A binder for this site on SarZ, an HTH-type transcriptional regulator from Latilactobacillus, had to complement a chemically mixed surface, where aromatic and aliphatic side chains lay among acidic and basic ones across helices and loops.

Target sequence: MVDRMMSFFEELQRLDNAWRALNQLTKEYEISFEQFMLLKRISLEKRITPTALSDELKISRPAVSRKINQLYRNEYLNKIRSFENEDQRIVELEISNKGNRIMAELDKRFDEKIPDIDFPTQKITETVSLLRKISRD

The starting design, a three-helix minibinder of 68 residues: SAVDRFLRALASFATDADPEGAVEFIRELRSAMRRLASSRRLTRAERRALRRGAEILRELGPFVLLRQ

This is the structural model for those sequences.
């Protein structure tokens, strides 16, 4: 029991160390690592609406809008307008040239500076069960 | 890549359930971690690790649950 809990907390610490290092690098580009991941998702879709992002990521529309606006202010996104009828328009998002450049630069820097993490996937169910037993105390 | 390895490590906390089941699992795991972080039975370092893990899951859970 104790050895398994010690290993779990050590893994959490390694995960947190990597998380902090990732965010330290993205901070140099005025974004969080979460925003980097959002930008990467938009790039993979080529063009996507904020509504589709909200649905796919299970994130509220207001939260998606805030993250998109920050990426747009940094010029990492382009907004593409199209009109479906006279009183409506659809805004699609695509990664900008600047966004592509910072993504490529960050990918390279992540590989150079982020320590390896190796979590055994076979322990997920055991870890969750252990956490639930402990939390009932 | 480093990003891929980090996401794989984070995914070790998730289930292989379909997307809807995985979202609920992540929510329950975060809740359990936050409740446990209030426990006086753990060291200060352990409580801090749980709070940080729950925050990471909150921020990145949506991205590790997607296939693309």
């Amino acid at each position: 029991m104790v050895d398994r809990m010690m290993s779990f907390f050590e893994e959490l610490q390694r995960l947190d160390n990597a998380w902090r290092a990732l965010n330290q690098l993205t901070k140099e580009y005025e974004i969080s690592f979460e925003q980097f991941m959002l930008l990467k998702r938009i790039s993979l879709e080529k063009r996507i609406t904020p509504t589709a992002l909200s649905d796919e990521l299970k994130i509220s529309r207001p939260a998606v809008s805030r993250k998109i606006n920050q990426l747009y202010r940094n010029e990492y996104l382009n907004k593409i307008r199209s009109f479906e009828n006279e009183d409506q328009r659809i805004v699609e998002l695509e990664i900008s040239n600047k966004g592509n450049r910072i993504m490529a630069e960050l990918d390279k820097r992540f590989d150079e500076k982020i320590p390896d993490i190796d979590f055994p996937t076979q322990k997920i169910t055991e870890t969750v069960s252990l956490l639930r037993k402990i939390s009932r105390d | 890549s480093a990003v891929d390895r980090f996401l794989r490590a984070l995914a070790s906390f998730a289930t292989d359930a379909d997307p809807e089941g995985a979202v609920e699992f992540i929510r329950e795991l975060r809740s359990a971690m936050r409740r446990l972080a209030s426990s006086r039975r753990l060291t200060r370092a352990e409580r801090r690790a749980l709070r940080r893990g729950a925050e990471i899951l909150r921020e990145l859970g949506p991205f590790v649950l997607l296939r693309q």

All structures and binding outcomes here were predictions, with no experiment behind them. Each trial mutated the baseline, meaning the best design so far, and only improvements were carried forward.

The first trial, Val3Leu, was predicted to be neutral. In the binder's first helix, valine had rested against target Phe33 and Phe110; leucine kept Phe33 and traded Phe110 for Lys40, apparently an even exchange.

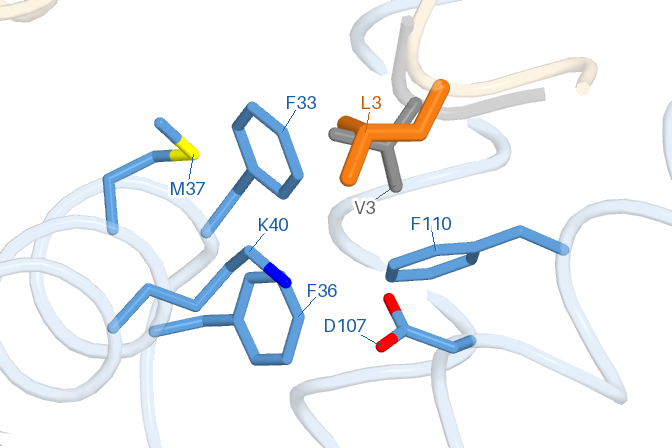
Val3Leu is shown with the old side chain gray, the new one orange, and target residues including Phe33, Lys40 and Phe110 blue. These views use one predicted model apiece and draw its polar contacts as dashes; only those that persist from model to model count as bonds in the text.

Ala2Ser/Met33Ile/Leu36Ser was predicted to bind worse. Ser2 replaced packing against target Phe110 and Ile114 with hydrogen bonds to their backbone. In the second helix, Ile33 lost target Leu12, and Ser36 gave up leucine's packing on target Leu131, Ile134 and Ser135. Reduced nonpolar burial was a plausible cause.

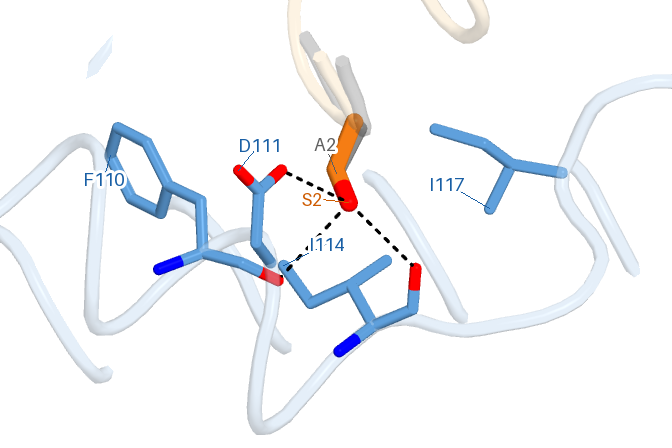
Ala2Ser is shown with target Phe110, Asp111 and Ile114.

Phe13Arg/Glu20Lys/Leu42Glu was predicted to be deleterious. Phe13 had lain against target Phe8, Leu12 and Phe119, whereas arginine met Thr121 and Gln122. Glu42 only grazed target Phe9, which leucine had covered, and position 20 stayed outside the interface. Charged groups probably substituted poorly at these hydrophobic patches.

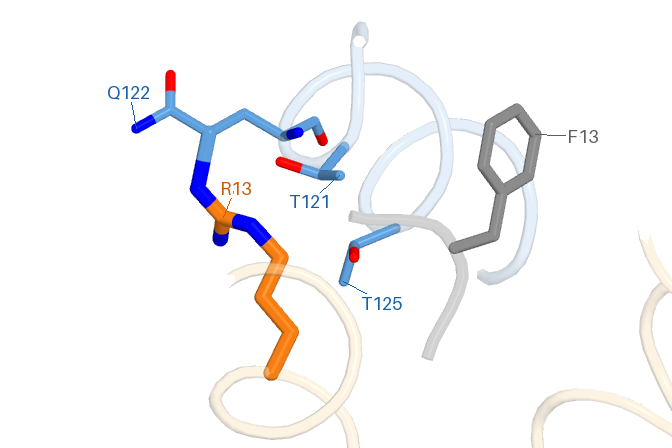
Phe13Arg is shown near target Thr121 and Gln122, with the old binder laid onto the new pose.

Arg35Thr left predicted binding about the same. This second-helix arginine had only brushed target Ser135, so little seemed lost when threonine made no lasting contact.

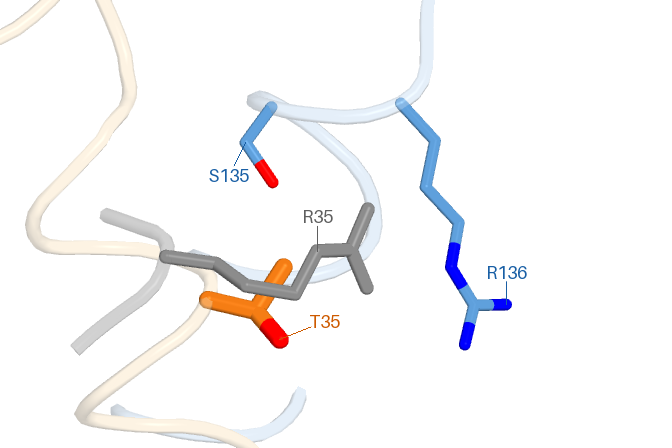
Arg35Thr is shown with target Ser135 and Arg136.

With Ala9Ile/Ile56Glu/Gln68Glu, the design was predicted to bind far worse. No reliable pose emerged, leaving only the old contacts as clues. Ala9 had fitted against target Ile117 and Phe119, Ile56 in the third helix against target Leu15, Asp16 and Trp19, and terminal Gln68 had hardly engaged. Crowding at 9, or an acid beside target Asp16, might have been responsible.

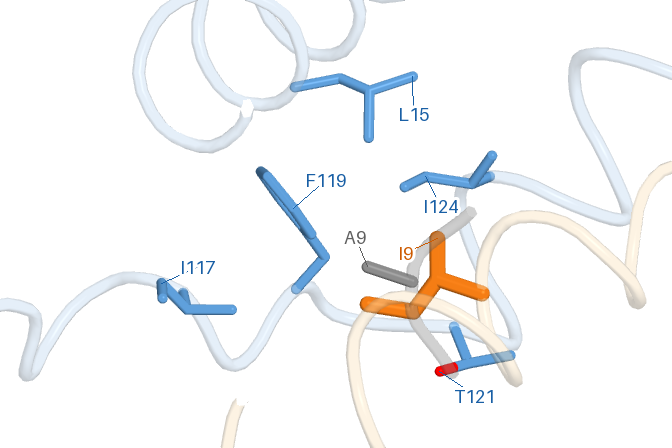
Ala9Ile is shown with target Leu15, Ile117 and Phe119.

Leu42Phe was predicted to be beneficial and entered the baseline. From the loop between the second and third helices, leucine had reached target Phe9; phenylalanine reached Met5 as well. The broader ring presumably covered more of this nonpolar patch, where both a sulfur atom and another ring offered suitable partners.

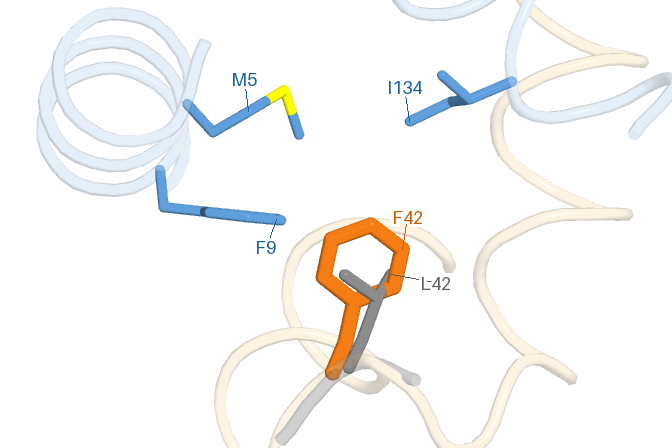
Leu42Phe is shown with target Met5, Phe9 and Ile134.

Glu46Gln/Ala49Leu/Gly53Ala, all in the third helix, was predicted to bind better and was kept. Position 46 stayed on target Phe9, Leu49 added target Phe9 and Gln13 to alanine's contact with Leu12, and Ala53 settled against that same leucine, which glycine had scarcely reached. Fuller packing and greater helix propensity could both have helped, although the pose also shifted and no mutation was isolated.

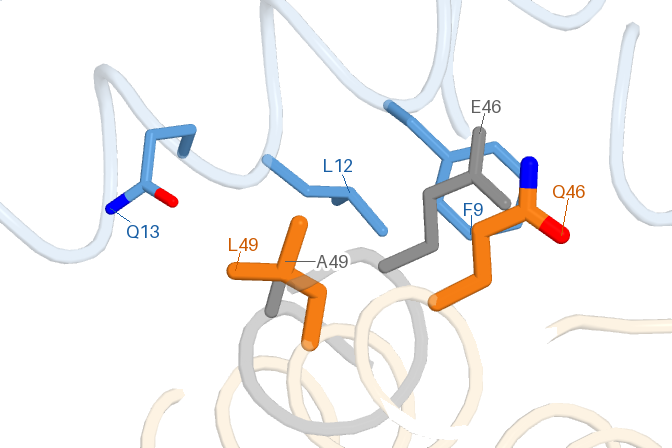
Ala49Leu and Glu46Gln are shown with target Phe9, Leu12 and Gln13.

For Phe6Tyr/Arg27Val/Ile56Asp, the prediction was worse binding. In a shifted pose, Tyr6 gained target Ala18, Trp19, Leu22 and Phe33 but left Ile117 and Asp118, while Val27 lost a faint touch on target Lys58. Asp56 hydrogen-bonded to target Trp19, but abandoned Leu15 and sat near target Asp16. Repulsion between the acids may have outweighed the gains.

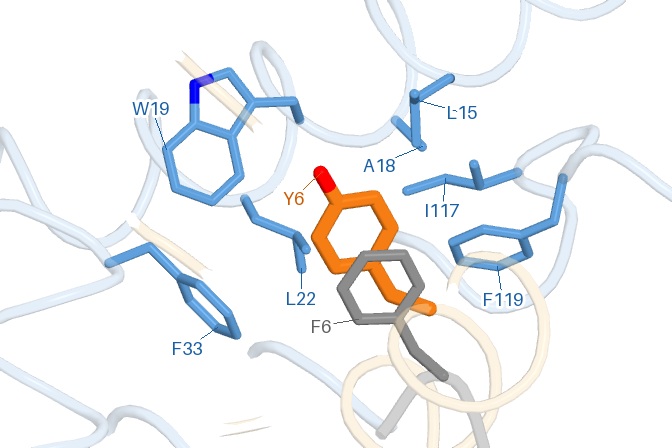
Phe6Tyr is shown with target Leu15, Trp19, Phe33 and Phe119.

Met33Leu was predicted to be neutral. Methionine had spanned target Ile124 and Val128, while leucine held only Ile124. Binder Ala32 picked up Val128, perhaps compensating.

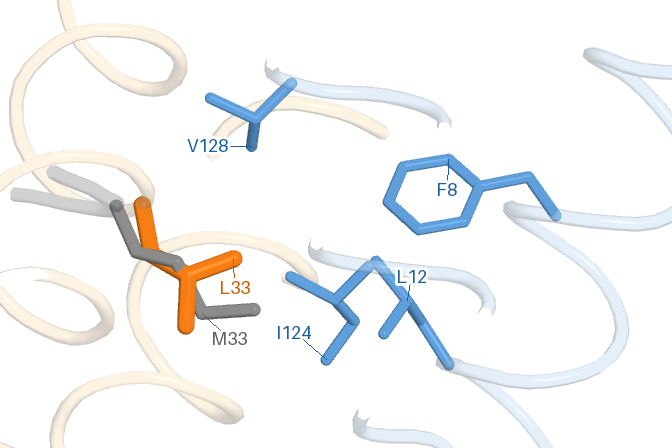
Met33Leu is shown with target Ile124 and Val128.

The Ala2Leu/Ser12Ala/Leu29Arg trial gave a design predicted to bind worse. Leu2 moved its packing to target Phe110, Ile114 and Ile117, and Ala12 gained packing on target Thr121 and Ile124. Arg29, however, lost target Ile124 and brought positive charge near target Arg132, a possible source of the penalty.

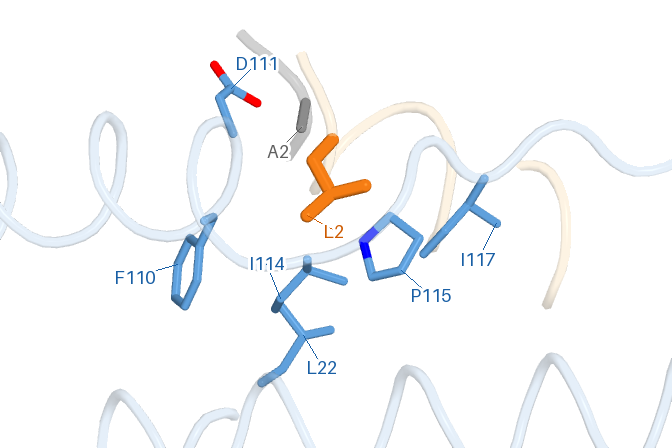
Ala2Leu is shown with target Phe110, Ile114 and Ile117.

Phe25Glu/Leu29Ile/Ala45Arg was predicted to be beneficial and became the baseline. Glu25 largely withdrew from target Thr125, Ile29 kept target Val128 but lost Ile124, and Arg45 merely skimmed target Phe9 and Gln13. Elsewhere, binder Leu7 and Leu60 gained target Met37 and Phe33, respectively. The mutated residues' own contacts did not explain the improvement.

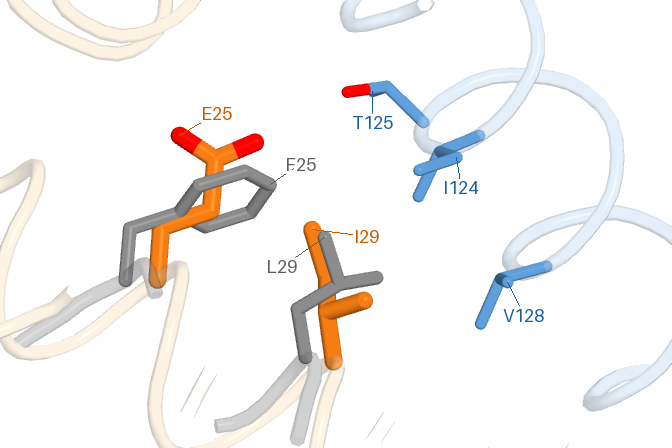
Leu29Ile and Phe25Glu are shown with target Ile124, Thr125 and Val128.

Arg5Asp/Phe42Tyr/Leu50Ile was predicted to be strongly deleterious. Asp5 lost arginine's hydrogen bond to the backbone of target Pro115, and Tyr42 exchanged target Leu131 for Met5 while retaining Phe9. Leu50 had contacted target Phe8, Phe9 and Leu12, but isoleucine reached only Phe9. A hydroxyl and an altered branch point may have fitted this nonpolar patch poorly, though the three effects could not be separated.

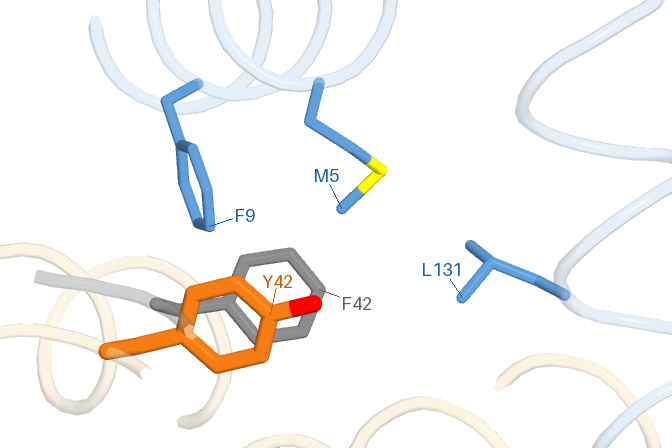
Phe42Tyr is shown with target Met5, Phe9 and Leu131.

Predicted binding was essentially unchanged by Ala32Tyr/Arg41Tyr/Leu66Lys. Tyr32 added target Val128 and Leu131 to alanine's contact with Arg132, but binder Ile29 and Met33 lost Val128. Tyr41 made no stable contact, and Lys66 surrendered packing on target Arg41. Gains and losses appeared to cancel.

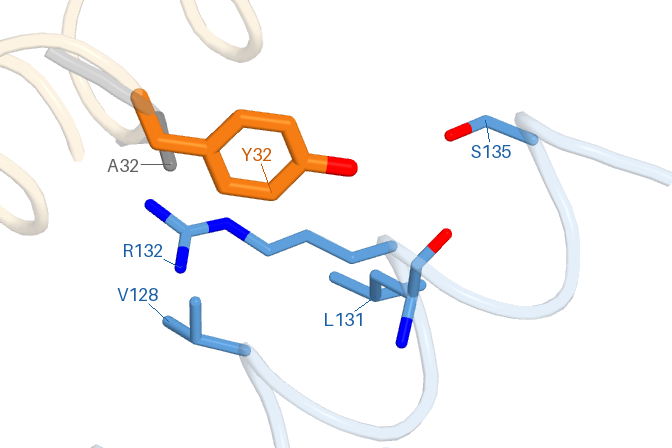
Ala32Tyr is shown with target Val128, Leu131 and Arg132.

Thr43Ser was predicted to be neutral, consistent with a loop position where neither side chain engaged the target.

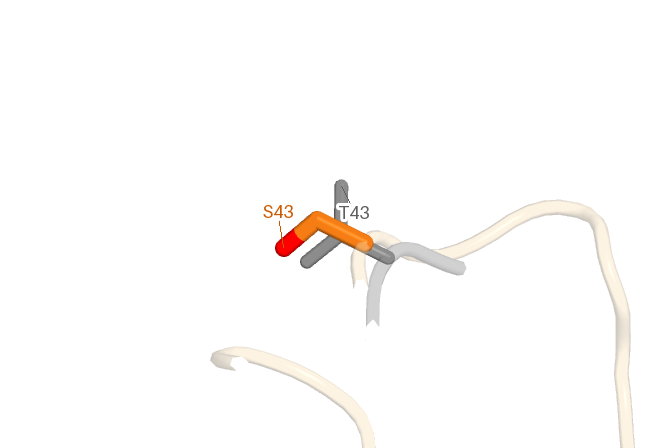
Thr43Ser is shown with no target residue close enough to draw.

Asp16Ala was predicted to bind about as well as the baseline. Neither residue at this binder loop position held a persistent contact, although contacts along the first helix rearranged.

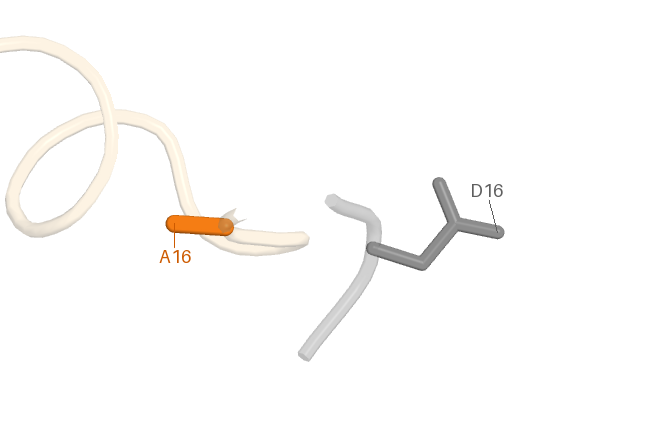
Asp16Ala is shown with the old binder laid onto the new pose and no target residue nearby.

Worse binding was predicted for Ala9Glu/Leu57Ile/Pro62Phe. Glu9 lost alanine's packing on target Phe119 and its backbone hydrogen bond to Thr121. Binder position 57 switched from target Phe119 to Ile124, and Phe62 kept target Leu57 but traded Ile59 for Glu34 and Lys67. Uncovering Phe119 may have contributed.

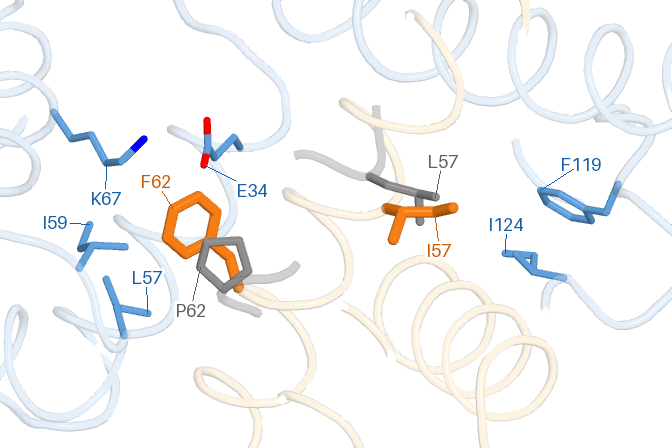
Pro62Phe and Leu57Ile are shown with target Glu34, Leu57, Phe119 and Ile124.

Asp4Ala/Phe13Met/Leu60Gly was predicted to bind better and was carried forward. Where Phe13 had met target Phe119 and Thr121, methionine lay against Leu15, Pro120 and Ile124, with a main-chain hydrogen bond to Ile124. Ala4 forfeited a salt bridge to target Lys40, and Gly60 lost packing on target Trp19, Phe33 and Phe119, yet binder Ala2 gained target Phe110 and Ile114. A flexible methionine and reduced bulk may together have let the first helix reseat.

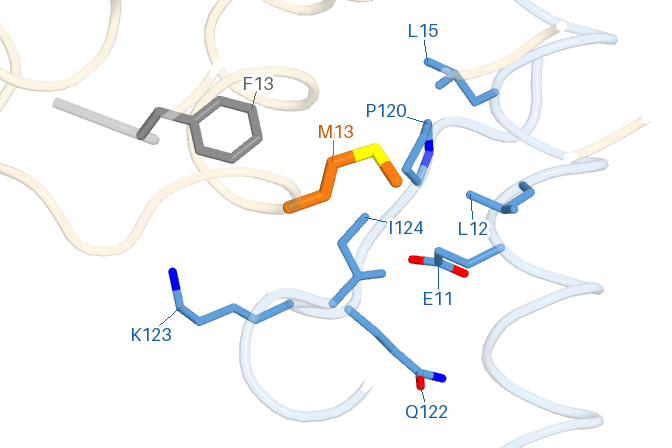
Phe13Met is shown near target Leu15, Pro120 and Ile124, with the old binder laid onto the new pose.

Phe6Trp/Ala9Val/Ser12Asp was predicted to be neutral. Trp6 occupied much the same pocket, exchanging target Ala18 for Met37. Val9 firmed up marginal contacts with target Phe119 and Pro120, and Asp12 preserved a backbone hydrogen bond to target Lys123. The extra bulk seemed tolerated without reward.

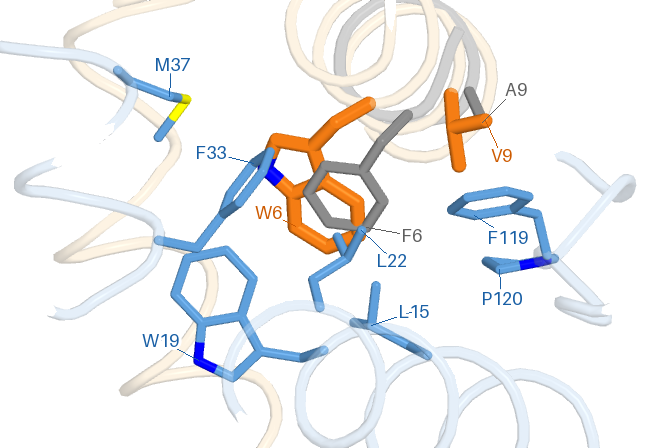
Phe6Trp and Ala9Val are shown with target Trp19, Met37, Phe119 and Pro120.

The best design combined Leu42Phe, Glu46Gln/Ala49Leu/Gly53Ala, Phe25Glu/Leu29Ile/Ala45Arg and Asp4Ala/Phe13Met/Leu60Gly, and was predicted to bind far better than the start.

Its sequence: SAVARFLRALASMATDADPEGAVEEIREIRSAMRRLASSRRFTRRQRRLLRRAAEILREGGPFVLLRQ

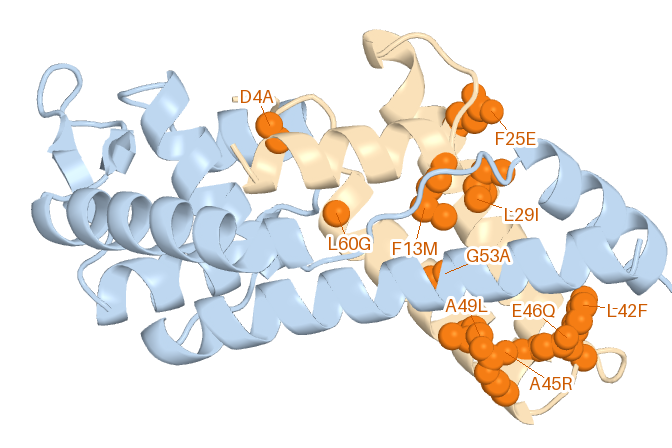
The final complex is shown with the target pale blue, the binder pale orange, and side chains that differ from the start as orange spheres.

The predictions favored close nonpolar coverage of target Met5, Phe8, Phe9 and Leu12, supplied by binder Phe42, Leu49, Leu50 and Ala53; only Phe42 was shown to help on its own. They also favored an aromatic residue at binder position 6 and an aliphatic one at 56 around target Leu15 and Trp19, a small Ala2 beside target Phe110, and hydrophobic side chains at 13 and 29 toward target Ile124 and Val128. Binder Leu36 covered target Leu131, while Pro62 and Phe63 covered target Leu57 and Ile59.

The disfavored designs often put charge on these packing surfaces: acids at binder positions 9, 42 or 56, or arginine at 13 or 29, sometimes beside a like charge on the target. Tyr42 with Ile50, and serines at 2 and 36, also appeared in designs predicted to bind worse. Each of these warnings came from combined mutations, so none established the cost of a single residue.